# Reshaping a nanobody against an extradiol dioxygenase

The surface our nanobody came to cover is a patchwork of helices, strands and loops on an extradiol dioxygenase from Gammaproteobacteria. It mixes polar side chains with greasy ones, so keep asking which kind of partner each spot might suit.

Here is the target: MAICRVDTVSIPVSDQNQALQFYRDVLGFELIRDHAESQQTRWVQLVPKGAETTISLVKPFAGMEAGGIQGLVVQTYDIQSTHQELTGRGVALSEIITMMEGRFATFNDPDGNGWVLIESTGSMLA

And here is the starting nanobody: EVQLVESGGGLVQAGGSLRLSCAASGFTVSGKNTYWYRQAPGKEREWVAAIYGKRYLLYADSVKGRFTISRDNSKNTVYLQMNSLKPEDTAVYYCNVKDVRFFKPKKEYWGQGTQVTVSS

Here is the predicted structure of the unmutated complex.
Amino acid sequence: MAICRVDTVSIPVSDQNQALQFYRDVLGFELIRDHAESQQTRWVQLVPKGAETTISLVKPFAGMEAGGIQGLVVQTYDIQSTHQELTGRGVALSEIITMMEGRFATFNDPDGNGWVLIESTGSMLA
Amino acid sequence: EVQLVESGGGLVQAGGSLRLSCAASGFTVSGKNTYWYRQAPGKEREWVAAIYGKRYLLYADSVKGRFTISRDNSKNTVYLQMNSLKPEDTAVYYCNVKDVRFFKPKKEYWGQGTQVTVSS
């Protein structure tokens, strides 16, 4: 059996409580797991409502730095409405940029991890 | 010279109030993410409050309703108003400012800390 999906993306954060409030309360992701496996290991896992691929808010592994990931991508069905909503909640979103393949905007989480918010408004020319 | 300097700590009775200040020099706090952290003896440093982006305020559950973070751009200063203080709030409080930018290394500044002691 082959690889069937991306299960989880690890997001390095400086403080899991701070990050949880951002991803859950500001971005609107659903919390699906928050429990300590040990006194040093806490699993904090979220997912956009209705999606399958999750994110995990992790303390940095060796060689990682909190806020050190760039180019994480999420999709919206309506970027204008989403941009307005998130900006109204205080997210520092870039302006919406229009490309042939669709529209996008960028933002960083509190630690500096970089996200791209995309809206695919056209089909790929195939 | 780039600095963050905290002040306003001290000894206070349980139920009392303190206002912490964090004055920045060498850079502006306007438009940057600003944070308060604290560290009690023998414990890991923990996040307390933040101003994320333009105006989104975030608070740790343990301080919600009691603490208020704010920023005065004209004085280049961040504040933490602490009300209804409890002995559990005893810690060294640190100011932190992060200038986060997409596809660029963040710039991060820390203060030296100010001691808050809450007696019963």

Every structure and effect you will meet was computed, by predicting the complex and judging its interface, and none was measured. Numbering runs sequentially along each chain, with no antibody scheme. A script chose the swaps, all in the binder, and each round was built on the running best and compared with it. At the outset, the nanobody could not be placed on the target with confidence.

## Round 1: G53L

We began in CDR2, replacing Gly53 with leucine. With the placement uncertain, the glycine had no partners we could name.

The predicted effect was negative, and we kept the starting design. The placement stayed uncertain. Leucine adds bulk and restricts the backbone, which might strain a loop, but no contacts were available to test that idea.

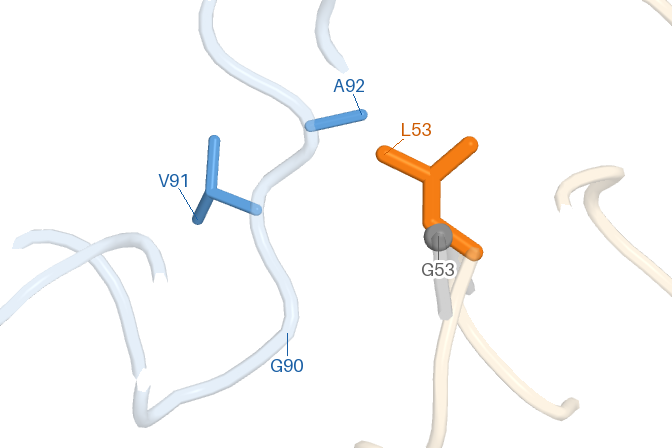
G53L near target Gly90, Val91 and Ala92, with the old side chain gray, the new one orange and target residues blue, as in the other close-ups. Here and below, any dashes link polar atoms that lie close in one sampled model; the text goes by what most predictions agree on, which may be fewer bonds.

## Round 2: Y52R + G53R + R101D

Next, Tyr52 and Gly53 in CDR2 became arginines, and Arg101 in CDR3 became aspartate. None had established contacts.

Predicted binding was reduced, so the start remained the running best. Again no reliable arrangement emerged. With an aromatic ring removed and charges altered in two loops, we could not blame any single swap.

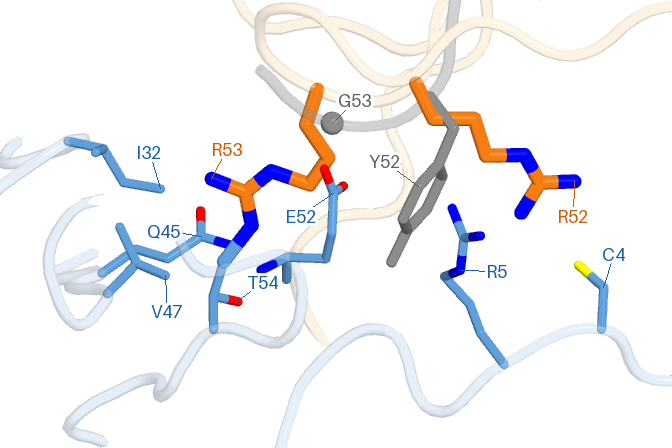
Y52R and G53R, with the old binder overlaid on the new pose, near target residues including Arg5, Gln45 and Glu52.

## Round 3: F103V

Phe103 in CDR3, also without known partners, gave way to the smaller, branched valine.

The modelled interface deteriorated, and the swap was dropped. Losing the ring's broad surface may have mattered, although the still unsettled pose offered no explanation.

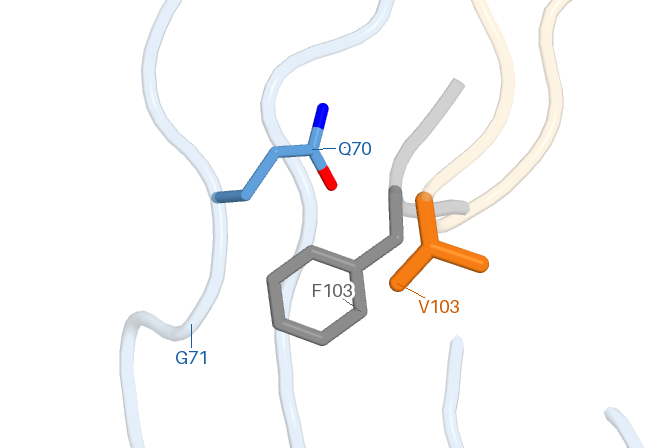
F103V beside target Gln70 and Gly71.

## Round 4: L58M

Back in CDR2, Leu58 became methionine, a hydrophobic residue of similar size. The leucine had no dependable contacts to describe.

This swap was predicted to be strongly beneficial, and it gave us a new running best with a defined pose. Met58 lay against Gln18, Gln21 and Phe22 on a target helix. Methionine is unbranched and flexible, and its sulfur sits comfortably near aromatic rings, so it plausibly fitted this surface where leucine's fork could not.

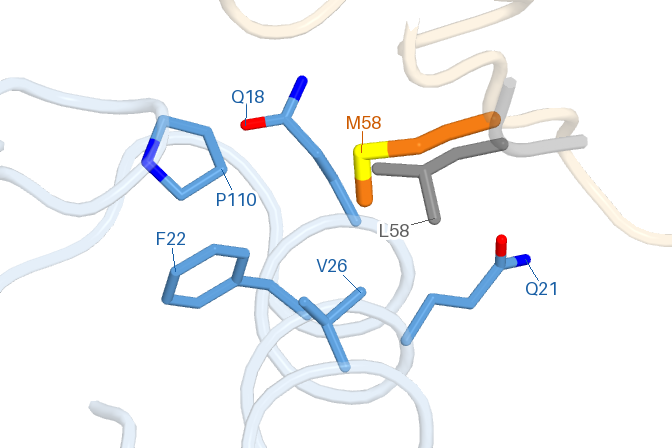
L58M among target Gln18, Gln21, Phe22, Val26 and Pro110.

## Round 5: R101K

Now we could read the interface. Arg101 in CDR3 only grazed target Gln70 and Asn108, and it was exchanged for lysine.

Predicted binding was essentially unchanged, and arginine stayed. Lysine kept the positive charge and brushed the same residues, suggesting that arginine's particular head group contributed little.

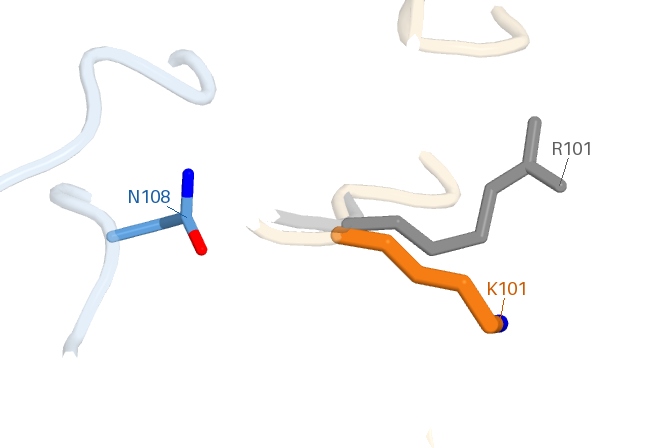
R101K next to target Asn108.

## Round 6: Y52F + V100Y + F103N

Here three contacting residues changed together. Tyr52 had rested against target Phe22, Gly90, Val91 and Pro110 while hydrogen bonding to the backbone of Asn108. Val100 had touched Asn108 and Gly112. Phe103 had covered Gln70 and Gly71, its own backbone hydrogen bonding to Gln70.

The combination was predicted to destabilize the complex severely, and it was discarded. The nanobody took a different pose: Phe52 met target Phe104, Thr106 and Val116, Tyr100 met Ala92, Leu93 and Ser94, and Asn103 found no lasting partner. Disturbing several anchors probably undid the earlier arrangement, but this round could not separate their roles.

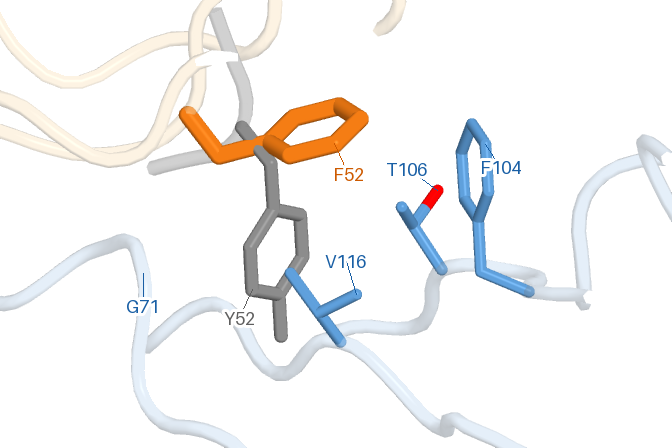
Y52F, with the old binder overlaid on the new pose, near target Gly71, Phe104, Thr106 and Val116.

## Round 7: K106D

The binder's Lys106, in CDR3, had hydrogen bonded to the backbone of target Ala66 and Asp111. Aspartate shortened the side chain and reversed its charge.

Predicted binding was sharply reduced, so lysine was retained. The complex no longer had a trustworthy pose. Why might that be? Lysine can reach out and donate hydrogen bonds to backbone carbonyls. A charged aspartate cannot, and it may also have been repelled by the target's nearby Glu65 and Asp111.

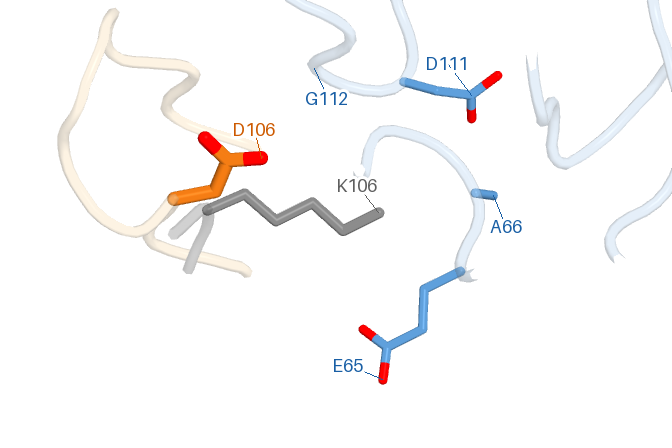
K106D near target Glu65, Ala66, Asp111 and Gly112.

## Round 8: T34S

Thr34 in CDR1 made no consistent contact with the target. Changing it to serine removed a methyl group.

The modelled interface improved, and Ser34 joined Met58 in the running best. Serine did not engage the target either, so the contacts left the gain unexplained. An indirect effect on the loop, perhaps on neighbouring Tyr35, was one possibility.

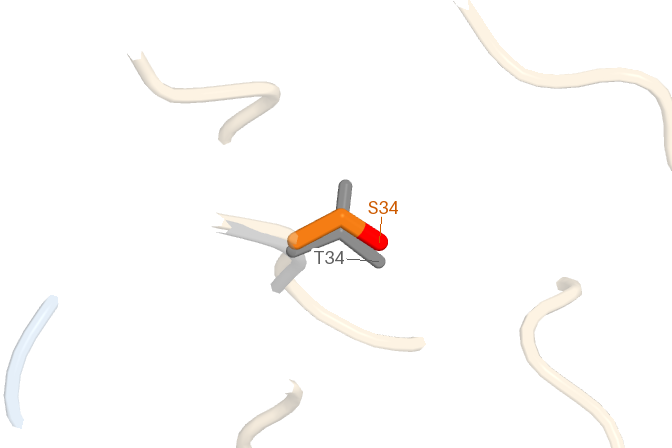
T34S, with no target residue close enough to draw.

## Round 9: R101K

Lysine was tried again at position 101, now alongside Ser34. Arginine still made only glancing contact with target Gln70 and Asn108.

The swap was predicted to be neutral and was not carried forward. Lysine skimmed the same spots, while the binder's Phe102 picked up contact with Gly71. Position 101 again looked peripheral.

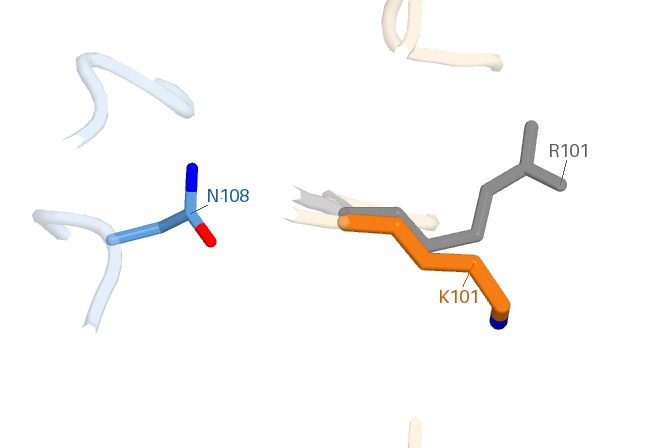
R101K in the Ser34 background, beside target Asn108.

## Round 10: V29I

Val29 in CDR1, which had no regular partner on the target, grew by one carbon into isoleucine.

The predicted effect was negligible, and valine stayed. Ile29 also remained off the interface, which probably explains the tolerance. Phe102 again touched target Gly71, without any evident benefit.

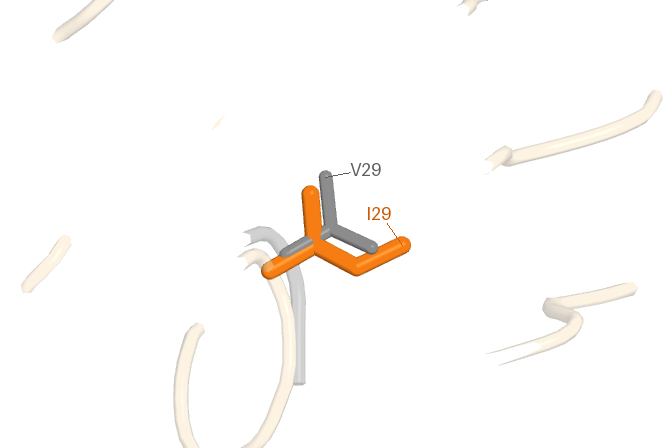
V29I, with no target residue within drawing range.

## Round 11: K54G + V100F + R101E

Lys54 in CDR2, which had just brushed target Gly90, became glycine. In CDR3, Val100, lying against Asn108 and Gly112, became phenylalanine, and Arg101, at the fringe of Gln70 and Asn108, became glutamate.

Together they were predicted to stabilize the complex, and all three entered the running best. Phe100 spread over target Asn108, Pro110, Asp111 and Gly112, whereas Gly54 and Glu101 made no persistent contact. The binder's Arg55 gained a hydrogen bond to the backbone of Thr87, and Tyr52 lost touch with Val91.

It is tempting to credit the ring for covering more of that turn. But glycine may equally have freed CDR2 to position Arg55, and no variant isolated these swaps. Remember too that tyrosine, another aromatic at position 100, had accompanied the deleterious prediction in round 6.

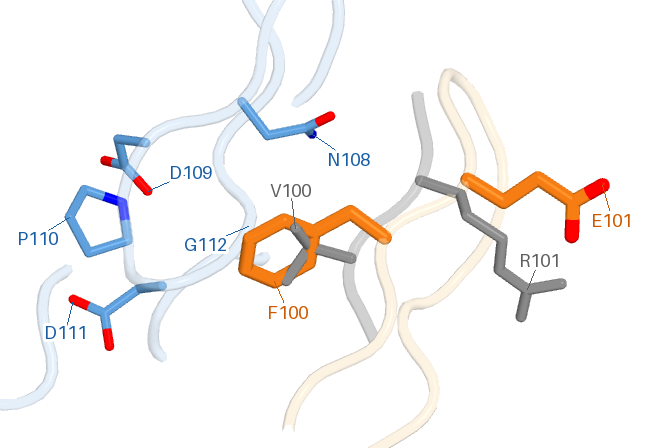
V100F and R101E by the target stretch from Asn108 to Gly112.

## Round 12: Y35I

Tyr35 in CDR1 had leaned on target Gln18 and Pro110 and hydrogen bonded to the backbone of Pro110. Isoleucine took its place.

The modelled interface deteriorated markedly, and we kept tyrosine. Ile35 hardly reached Gln18. Elsewhere, the binder's Tyr56 lost Gly90, and Lys106 lost its bond to the Asp111 backbone. Asn33 gained a hydrogen bond to the Pro110 backbone and Met58 gained contact with Gln18, but these did not compensate. The site apparently needed tyrosine's reach, its ring, its hydroxyl, or all of them.

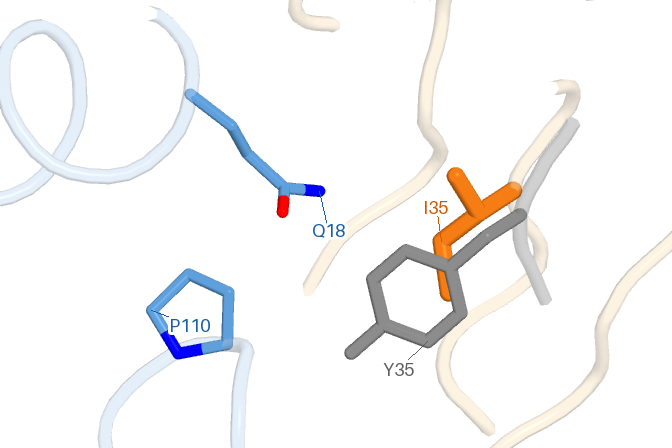
Y35I near target Gln18 and Pro110.

## Round 13: V29I

The valine-to-isoleucine swap returned on the updated running best, where Val29 still stood clear of the target.

Predicted binding was about the same, and the swap was left behind. Isoleucine again found no partner, consistent with a position that tolerated a small increase in size.

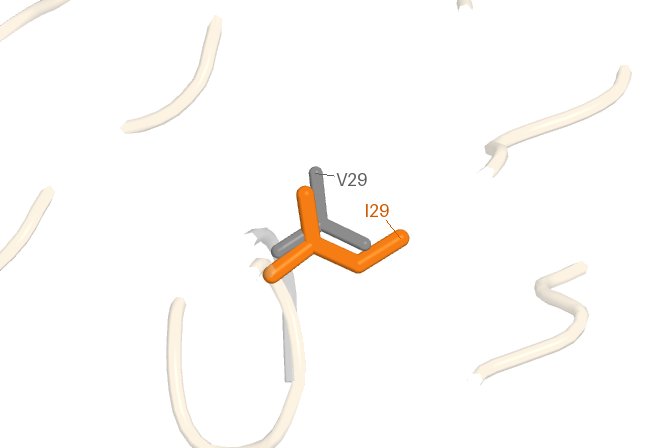
V29I in the updated background, with no target residue near enough to show.

## Round 14: Y56K

Tyr56 in CDR2 had lain across target Val26, Arg89 and Gly90. It was replaced by lysine.

This was predicted to be highly deleterious, so tyrosine remained. Lys56 held on to Gly90 alone, and the binder's Lys98 lost contact with Asp111. A slender, charged chain was probably a poor substitute for a flat ring against valine, and it may have been unwelcome beside the positive Arg89.

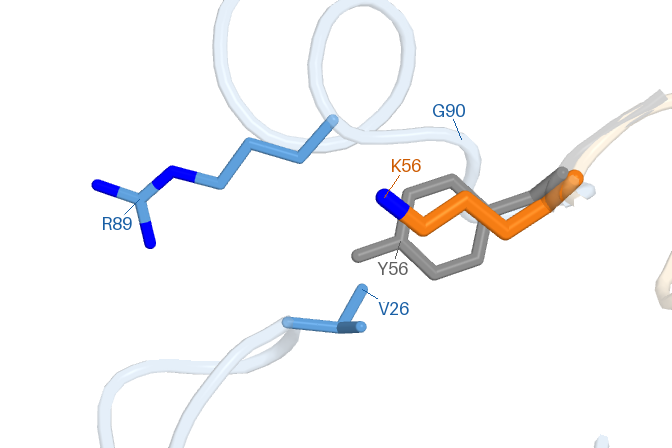
Y56K by target Val26, Arg89 and Gly90.

## Round 15: Y52F

This time Tyr52 became phenylalanine on its own, losing only its hydroxyl. It had been nestled against target Phe22 and Pro110, with a hydrogen bond to the Asn108 backbone.

The predicted effect was strongly negative, and the running best stood. Phe52 still touched Phe22 and Pro110, and added Asp109, but the hydrogen bond was gone. The binder's Tyr35 also lost its packing against Pro110, and Lys98 its contact with Asp111. The hydroxyl likely held this whole cluster in register, a reading that also fits round 6.

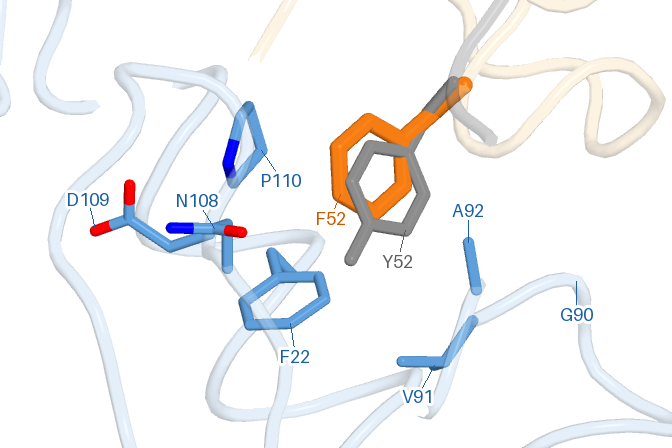
Y52F among target residues including Phe22, Asn108, Asp109 and Pro110.

## The resulting design: T34S + K54G + L58M + V100F + R101E

The best design overall came from round 11. Its predicted binding was greatly improved over the start, and its interface was modelled with confidence.

Here is its sequence: EVQLVESGGGLVQAGGSLRLSCAASGFTVSGKNSYWYRQAPGKEREWVAAIYGGRYLMYADSVKGRFTISRDNSKNTVYLQMNSLKPEDTAVYYCNVKDFEFFKPKKEYWGQGTQVTVSS

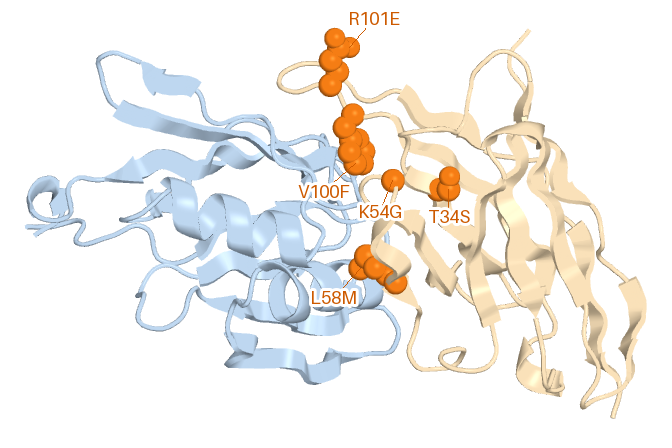
The whole final complex, with the target pale blue, the binder pale orange and the side chains changed from the start as orange spheres.

## What this target wants from a binder

Let me leave you with what the predictions favor. Around the target's Asn108 to Gly112 turn, they favor binder Tyr35 and Tyr52, combining aromatic packing with hydrogen bonds to the backbone, and a long, positive donor in Lys106. Phe100 covered this turn too, though its individual worth remained unknown. On the helical side, they favor flexible Met58 against target Gln21 and Phe22, and the ring of Tyr56 across Val26, Arg89 and Gly90. Serine was preferred to threonine at binder position 34, for reasons the contacts did not reveal.

Other binder residues completed the modelled interface without being tested alone in this pose. Tyr37 bonded to target Ser14, Trp47 covered the region around Asp15, and the backbone of Tyr59 bonded to Gln21. Arg55 reached Thr87, Lys98 met Asp111, Phe102 lay on the strands near Trp115, and Phe103 sat against Gln70 and Gly71.

Binder positions 29 and 101 tolerated conservative swaps. What the predictions warn against is trading away the tyrosine rings at 35 and 56, making position 106 acidic, or removing so much as the hydroxyl from Tyr52.